# A minibinder against a cupredoxin domain-containing protein

The target, a cupredoxin domain-containing protein: MLLRASAAAVAAVTVAGCGGVATAKTAPAPHGEVVQVVLADFSITPARAVSKTGAFTFAIDNRGRSPHNLTVEDQSGKLVVHTADLKPGQSTAVSVRLPAGSYSTFCSLPGHASLGMKGTLAVGDSGP

The starting minibinder, 67 residues long: QDFMRYFAPFRSKIDFLIVQDGRVYVYLRDERAARELARRYGALLLPPERILGVRYYVVEFPEDIAQ

Predicted starting complex, target first:
Amino acid sequence: MLLRASAAAVAAVTVAGCGGVATAKTAPAPHGEVVQVVLADFSITPARAVSKTGAFTFAIDNRGRSPHNLTVEDQSGKLVVHTADLKPGQSTAVSVRLPAGSYSTFCSLPGHASLGMKGTLAVGDSGP
Amino acid sequence: QDFMRYFAPFRSKIDFLIVQDGRVYVYLRDERAARELARRYGALLLPPERILGVRYYVVEFPEDIAQ
Repeated sequence: MLLRASAAAVAAVTVAGCGGVATAKTAPAPHGEVVQVVLADFSITPARAVSKTGAFTFAIDNRGRSPHNLTVEDQSGKLVVHTADLKPGQSTAVSVRLPAGSYSTFCSLPGHASLGMKGTLAVGDSGP
Repeated sequence: QDFMRYFAPFRSKIDFLIVQDGRVYVYLRDERAARELARRYGALLLPPERILGVRYYVVEFPEDIAQ
């Protein structure tokens, strides 16, 4: 958008940009399938989650009586997803695009992974 | 990778983060908190995004800040 339009928000979100300083830059907005994840005391279900597509949405529900989160790392241990701690009964959703491969899933709260809150995610190379 | 600890003043306002395409995207439901996070760290506030009907404000950081 115009530099002269200084009444606009500090972010130049009103301008569709080409290259570089992307005023139309948006966060990744993947849509793909919905992967259901249930957090409980002390489990992550399914223990072996699958998405056939690289773009997908986690639908995460804490059915436990303790706070829990979903944390996802790639095989090198690099963080790719980290939710806030969900309160008992709280749900959230995370849309993401990941390279095909295998990932570790766990709750990062102290002790929860060793009590059973760990699993895997397989991401396929199908479709968008 | 204690990116959530790095943002400790905003921890109660951040809903989640993802690391994607060489960047970190932090999602918040509170617009004021998102603007302040972006301002405080010199990061880019992106247009909001809806995920399953919920509006999130998104702040983008370089991936190396999560290291």

The site centred on two target strands, V80–T83 and T92–R97. The binder's first strand lay alongside the former, with D15, L17 and V19 making backbone hydrogen bonds to target A84, H82 and V80. Binder F16 and I18 reached across to target V94 and V96, while binder I51 and L52 sat around target A93. Every structure and outcome here was predicted, and nothing was measured.

Each mutant was built from, and compared with, the working design, meaning the best sequence up to that point.

## The first strand and its surroundings

With L17→A, P47→V and Y56→F together, predicted affinity fell. In the first strand, alanine kept the backbone bond to target H82 but no longer packed against it. In the fourth, phenylalanine lacked the tyrosine hydroxyl and lost the hydrogen bond to target T92. Binder V19 also lost its packing against target V80. These losses apparently outweighed gains in the third strand, where V47 met target A24, K25 and T26 and bonded to the K25 backbone.

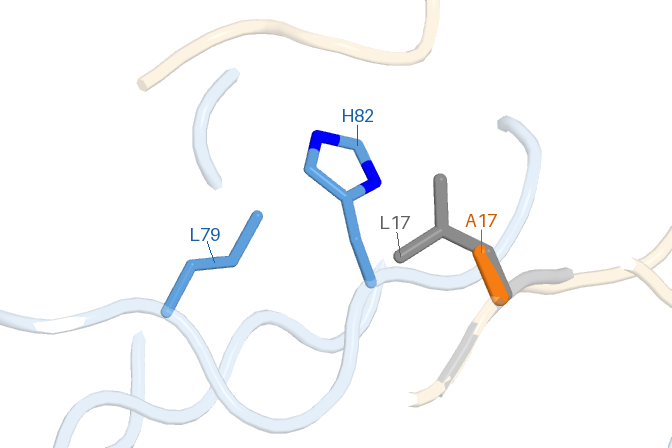
L17→A near target L79 and H82, with the old side chain gray, the new one orange and target residues blue. Only one of the repeated predictions is pictured each time, with dashes for its possible hydrogen bonds; the discussion ignores those that don't recur across predictions.

Combining F16→Y, Q20→E and R23→L made predicted binding much weaker. Y16 still lay against target T83 and V94 and added a hydrogen bond to the backbone of target S95. E20 exchanged a bond to the target R97 backbone for a salt bridge with that residue, and L23, in the second strand, removed a positive charge near target K25. Binder I18 moved from target V96 to V81, and binder I51 gained contact with target P30. The combination could not show which mutation was responsible.

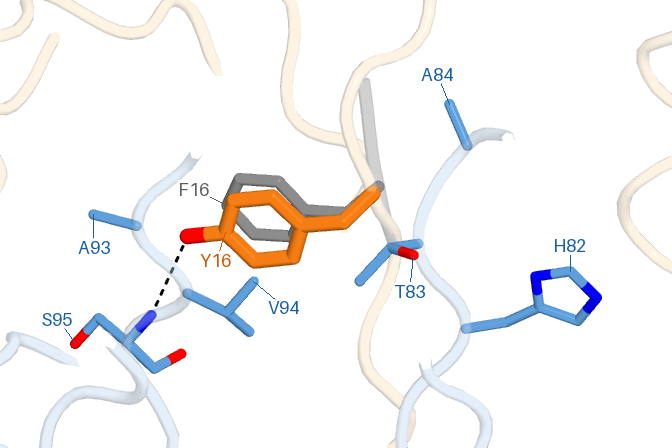
F16→Y in the triple mutant, near target T83, V94 and S95.

For F16→Y alone, predicted affinity was also far lower. The bond to target S95 reappeared, but the binder shifted: I18 left target V96, Q20 lost its bond to target R97, and L46 left target K25. Accommodating the hydroxyl probably cost more than its hydrogen bond returned.

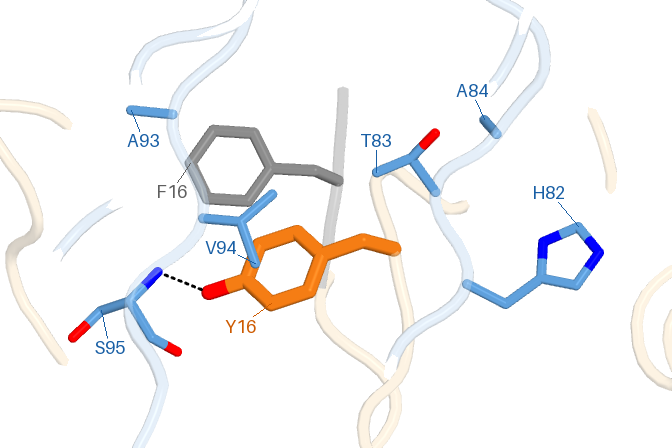
F16→Y alone, near target T83, V94 and S95.

F16→W decreased predicted affinity sharply. Tryptophan touched the same target residues, T83 and V94, yet the binder moved, and I18, Q20 and I51 lost contacts with target V96, R97 and S95 respectively. The tyrosine and tryptophan results suggested little room for anything larger than phenylalanine.

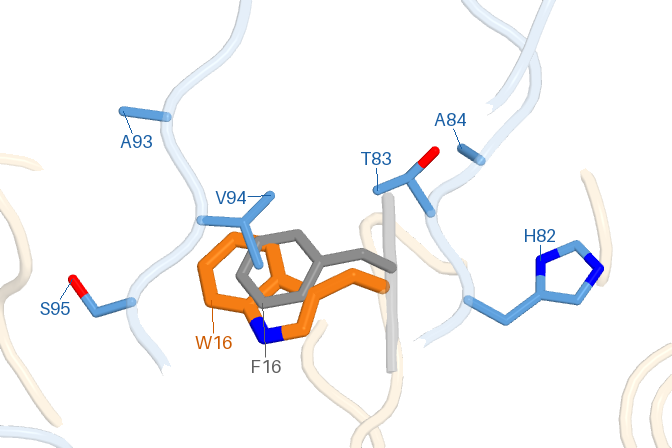
F16→W beside target T83 and V94.

## Side chains facing target T92 to S95

Predicted binding was weaker with Y56→G. Removing this fourth-strand side chain ended its hydrogen bond to target T92, and a new bond from binder D15 to T92 evidently did not compensate. Glycine also tends to destabilize strands, which may have contributed.

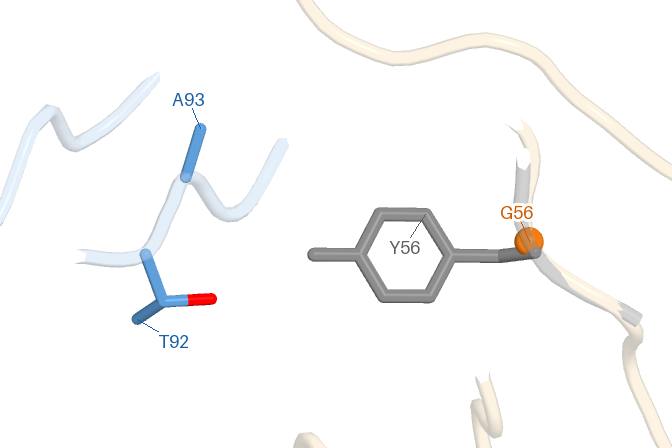
Y56→G near target T92 and A93.

I51→Y brought a large fall in predicted affinity. The third-strand isoleucine had rested on target A93 and S95. Tyrosine kept both, reached V94 and hydrogen-bonded to S95, while binder E49 gained contact with target A27. However, the binder repositioned, separating its L52 from target T57 and breaking the bond from its Y56 to target T92. The bulky ring seemed to gain local contacts at the expense of the overall fit.

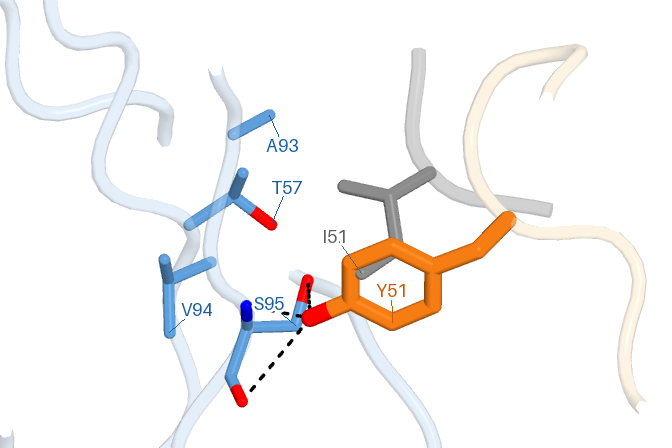
I51→Y among target T57, A93, V94 and S95.

The mutant carrying F16→I, R23→D and V58→L had much lower predicted affinity. I16 retained target V94 but no longer reached T83. D23 formed no steady contact, even with the oppositely charged target K25, and fourth-strand L58 lost valine's marginal contact with target A27. The binder shifted, and although its I51 gained target V94, its L17, V19 and L46 lost packing on target H82, V80 and K25. Loss of the aromatic ring was a plausible cause, but was not tested alone.

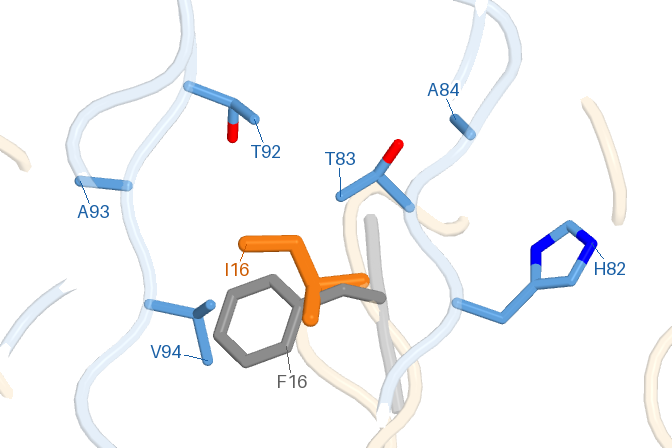
F16→I near target H82, T83 and V94.

When P47→R, I51→P and I65→P were combined, predicted affinity fell steeply. Beforehand, P47 had only grazed target K25, I51 had covered target A93 and S95, and the loop residue I65 had no lasting partner. The mutant could not be placed reliably on the target, so there were no new contacts to interpret.

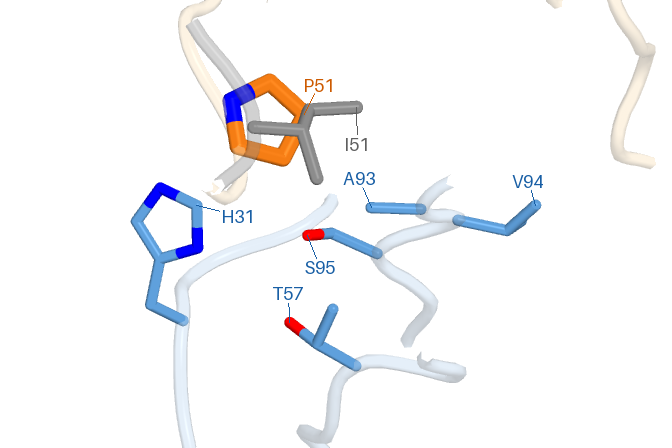
I51→P with target A93, V94 and S95.

## The first helix and the paired strands

R11→Y left predicted affinity essentially unchanged. In the first helix, arginine had only brushed target D85, whereas tyrosine hydrogen-bonded to this loop residue. Such a bond may gain little when water can serve as a partner instead. The mutation was not kept.

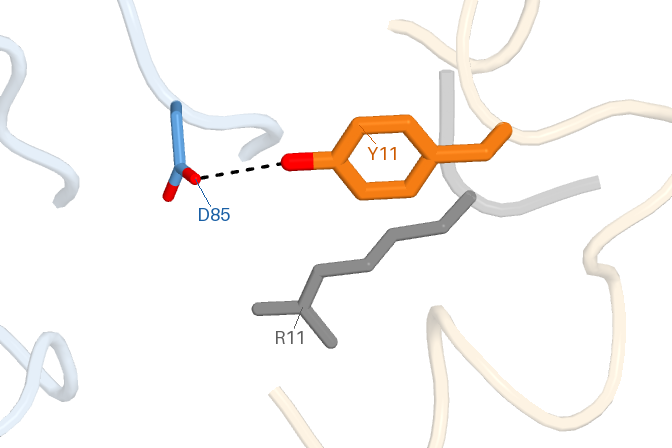
R11→Y beside target D85.

With L17→P, predicted binding became far weaker. Leucine had both packed against target H82 and bonded to its backbone, while the mutant yielded no dependable binding arrangement. Proline has no backbone NH and fits poorly within a strand, so it probably disrupted the pairing between the proteins.

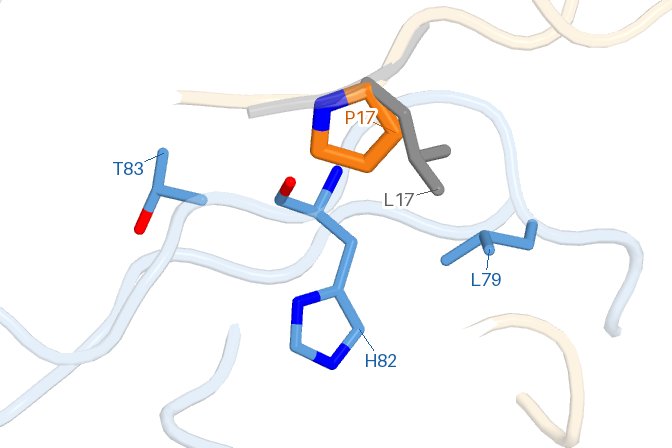
L17→P laid onto the earlier design's pose, near target L79, H82 and T83.

## The third strand

On its own, I51→P greatly decreased predicted affinity. Packing against target A93 and S95 shrank to a glancing contact with S95, the binder shifted, and its L46 left target K25. Lost nonpolar surface, a distorted strand or both could explain this.

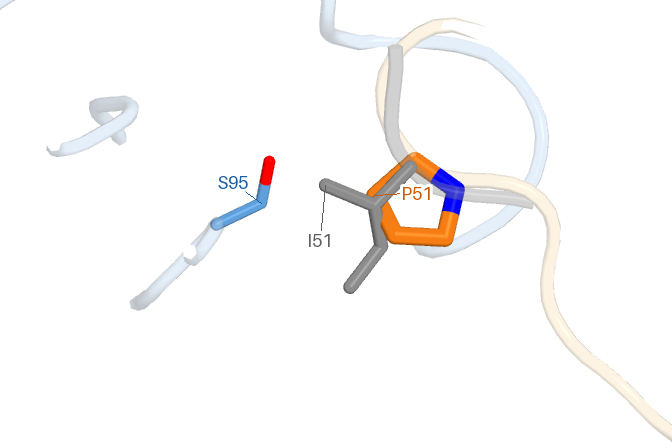
I51→P near target S95, with the old binder laid onto the new pose.

Predicted affinity rose with P47→R alone. Proline had made slight contact with target K25 and arginine had no steady partner, so the contacts did not explain the gain. This mutant replaced the starting sequence as the working design. The same mutation had appeared alongside I51→P and I65→P, showing how a combination can conceal a useful change.

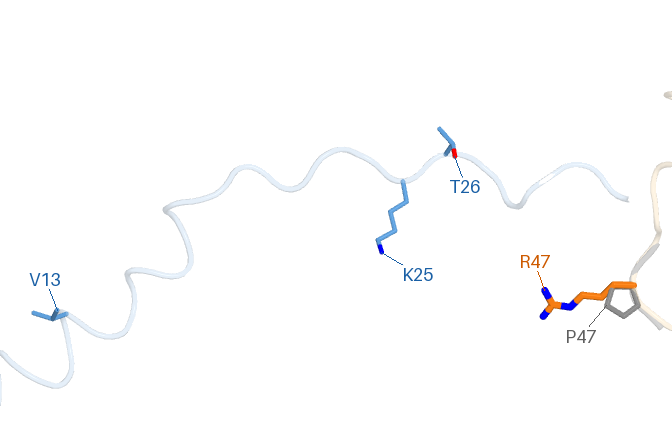
P47→R with target V13, K25 and T26.

## The central contacts and the periphery

Adding F3→Y, I18→V and Y25→H made predicted binding stronger. The binder shifted, but position 3 in the first helix still rested on target L79, and the smaller V18 still met target V96. Position 25, in the second strand, had no steady contact just before or after the change. The contacts singled out none of these mutations, and all three joined R47 in the working design.

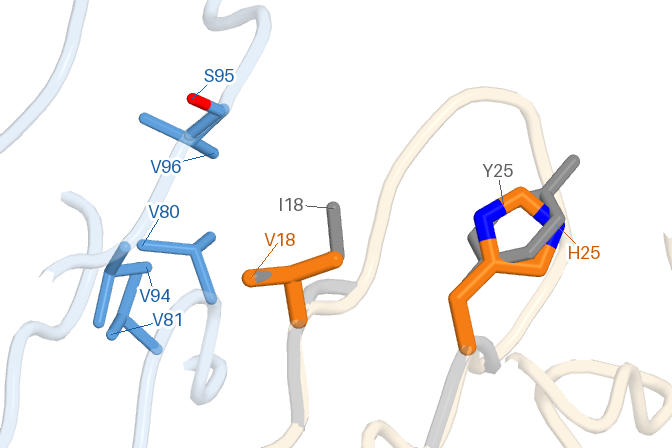
I18→V and Y25→H with target V80, V81 and V94–V96, the old binder laid onto the new pose.

After G42→R, predicted affinity stayed about level. Neither residue engaged the target from this loop, consistent with a tolerant position outside the interface. The working design kept glycine.

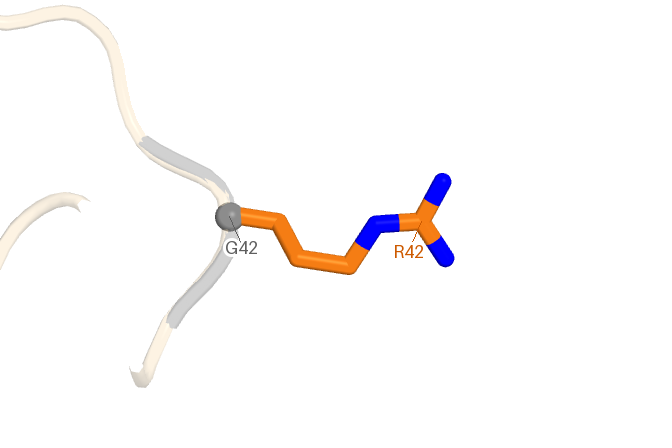
G42→R with the old binder laid onto the new pose and no target residue close enough to draw.

R47→N made no appreciable difference to predicted binding. Asparagine, like arginine, had no lasting target contact. The earlier gain may therefore have come from removing proline rather than adding charge, although valine here had been tried only in a mixed mutant with lower predicted affinity. R47 was retained.

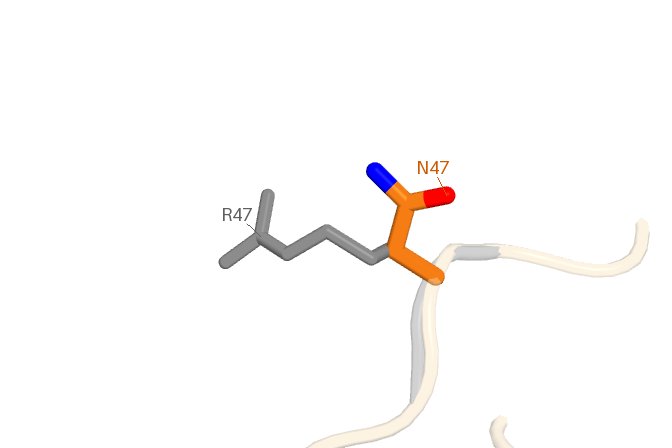
R47→N with the old binder laid onto the new pose and no target residue near enough to show.

The reversal V18→I gave about the same predicted affinity. Isoleucine touched target V94 as well as V96, while binder V19 lost its packing against target V80. Either branched side chain seemed adequate, hinting that I18→V had not driven the earlier gain by itself. V18 stayed.

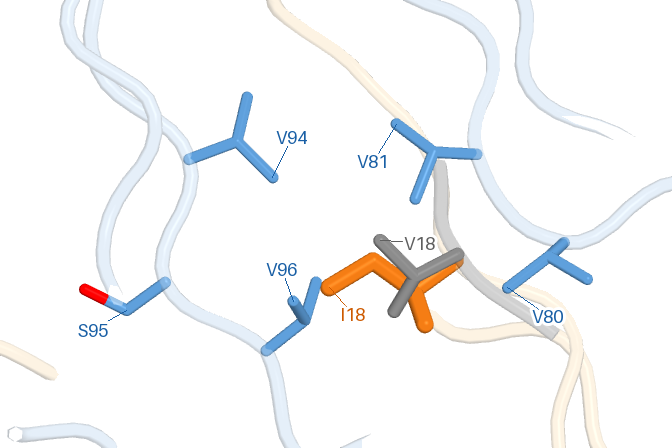
V18→I near target V80, V94 and V96.

Q1→L, A8→D and F16→Y together lowered predicted affinity greatly. The binder's first residue lost faint contacts with target K78 and L79, and helical position 8 had no steady partner in either form. Y16 again lay on target T83 and V94 and bonded to the S95 backbone. Given its earlier effect alone, tyrosine was the likeliest cause.

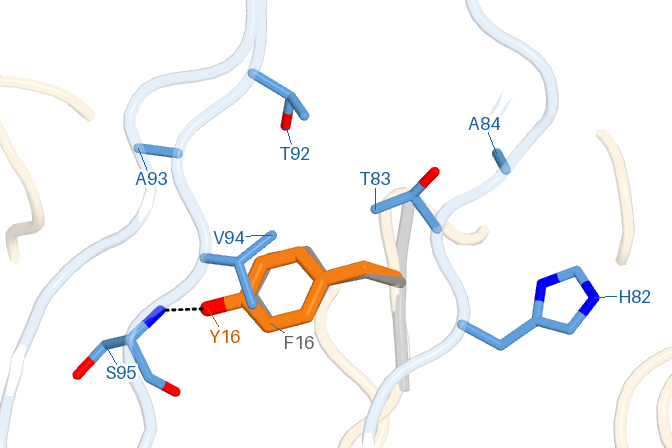
F16→Y among target T83, T92, V94 and S95.

Predicted affinity increased with L46→I. This third-strand leucine had touched target K25 and T26 at the start, but by now had no steady contact, and neither did isoleucine. The contacts offered no explanation, though isoleucine's preference for strands might have helped the fold. The mutation was kept.

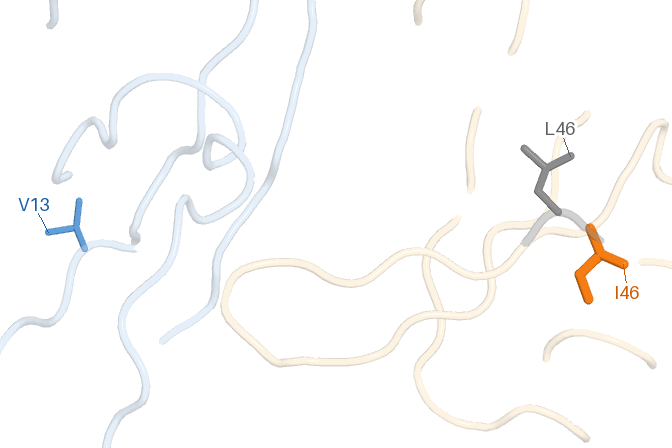
L46→I with target V13.

## The whole interface

The best design carried F3→Y, I18→V, Y25→H, L46→I and P47→R. Its interface was modelled with confidence, and its predicted affinity was far higher than that of the starting design.

Its sequence: QDYMRYFAPFRSKIDFLVVQDGRVHVYLRDERAARELARRYGALLIRPERILGVRYYVVEFPEDIAQ

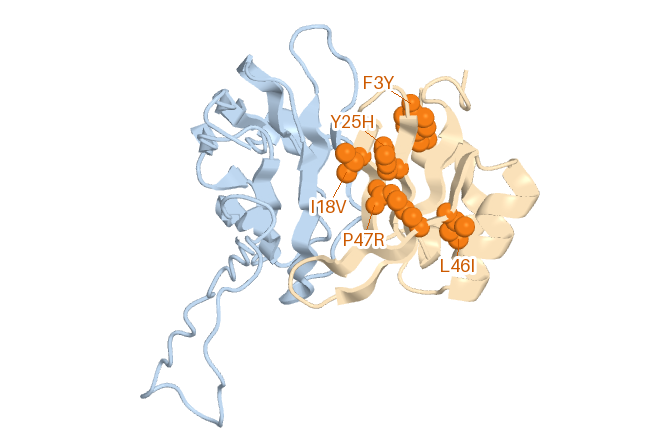
The final complex, with the target pale blue, the binder pale orange and side chains that differ from the start as orange spheres.

The predictions favored an unbroken binder strand whose positions 15, 17 and 19 paired with the backbone of target A84, H82 and V80. They preferred phenylalanine at 16 against target T83 and V94, and leucine at 17 against H82, while either valine or isoleucine at 18 served against V96. Among the residues tried, isoleucine at 51 best suited target A93 and S95. Tyrosine at 56 was preferable to glycine, although its bond to target T92 was not a steady feature of the final model.

Around this core, binder Y3 and V19 covered target L79, M4 met target H82, and L52 met target T57 and A93. Binder Q20 bonded to the target R97 backbone, and binder E63 formed a salt bridge with target K78. None of these supporting positions was tested alone.

The predictions disfavored tyrosine or tryptophan at 16, tyrosine at 51, and proline at 17 or 51. Extra hydrogen bonds did not make up for a disturbed fit. Overall, they favored preserving the paired backbone and its close nonpolar packing, with room for improvement at positions such as 46 and 47, outside the steady contacts.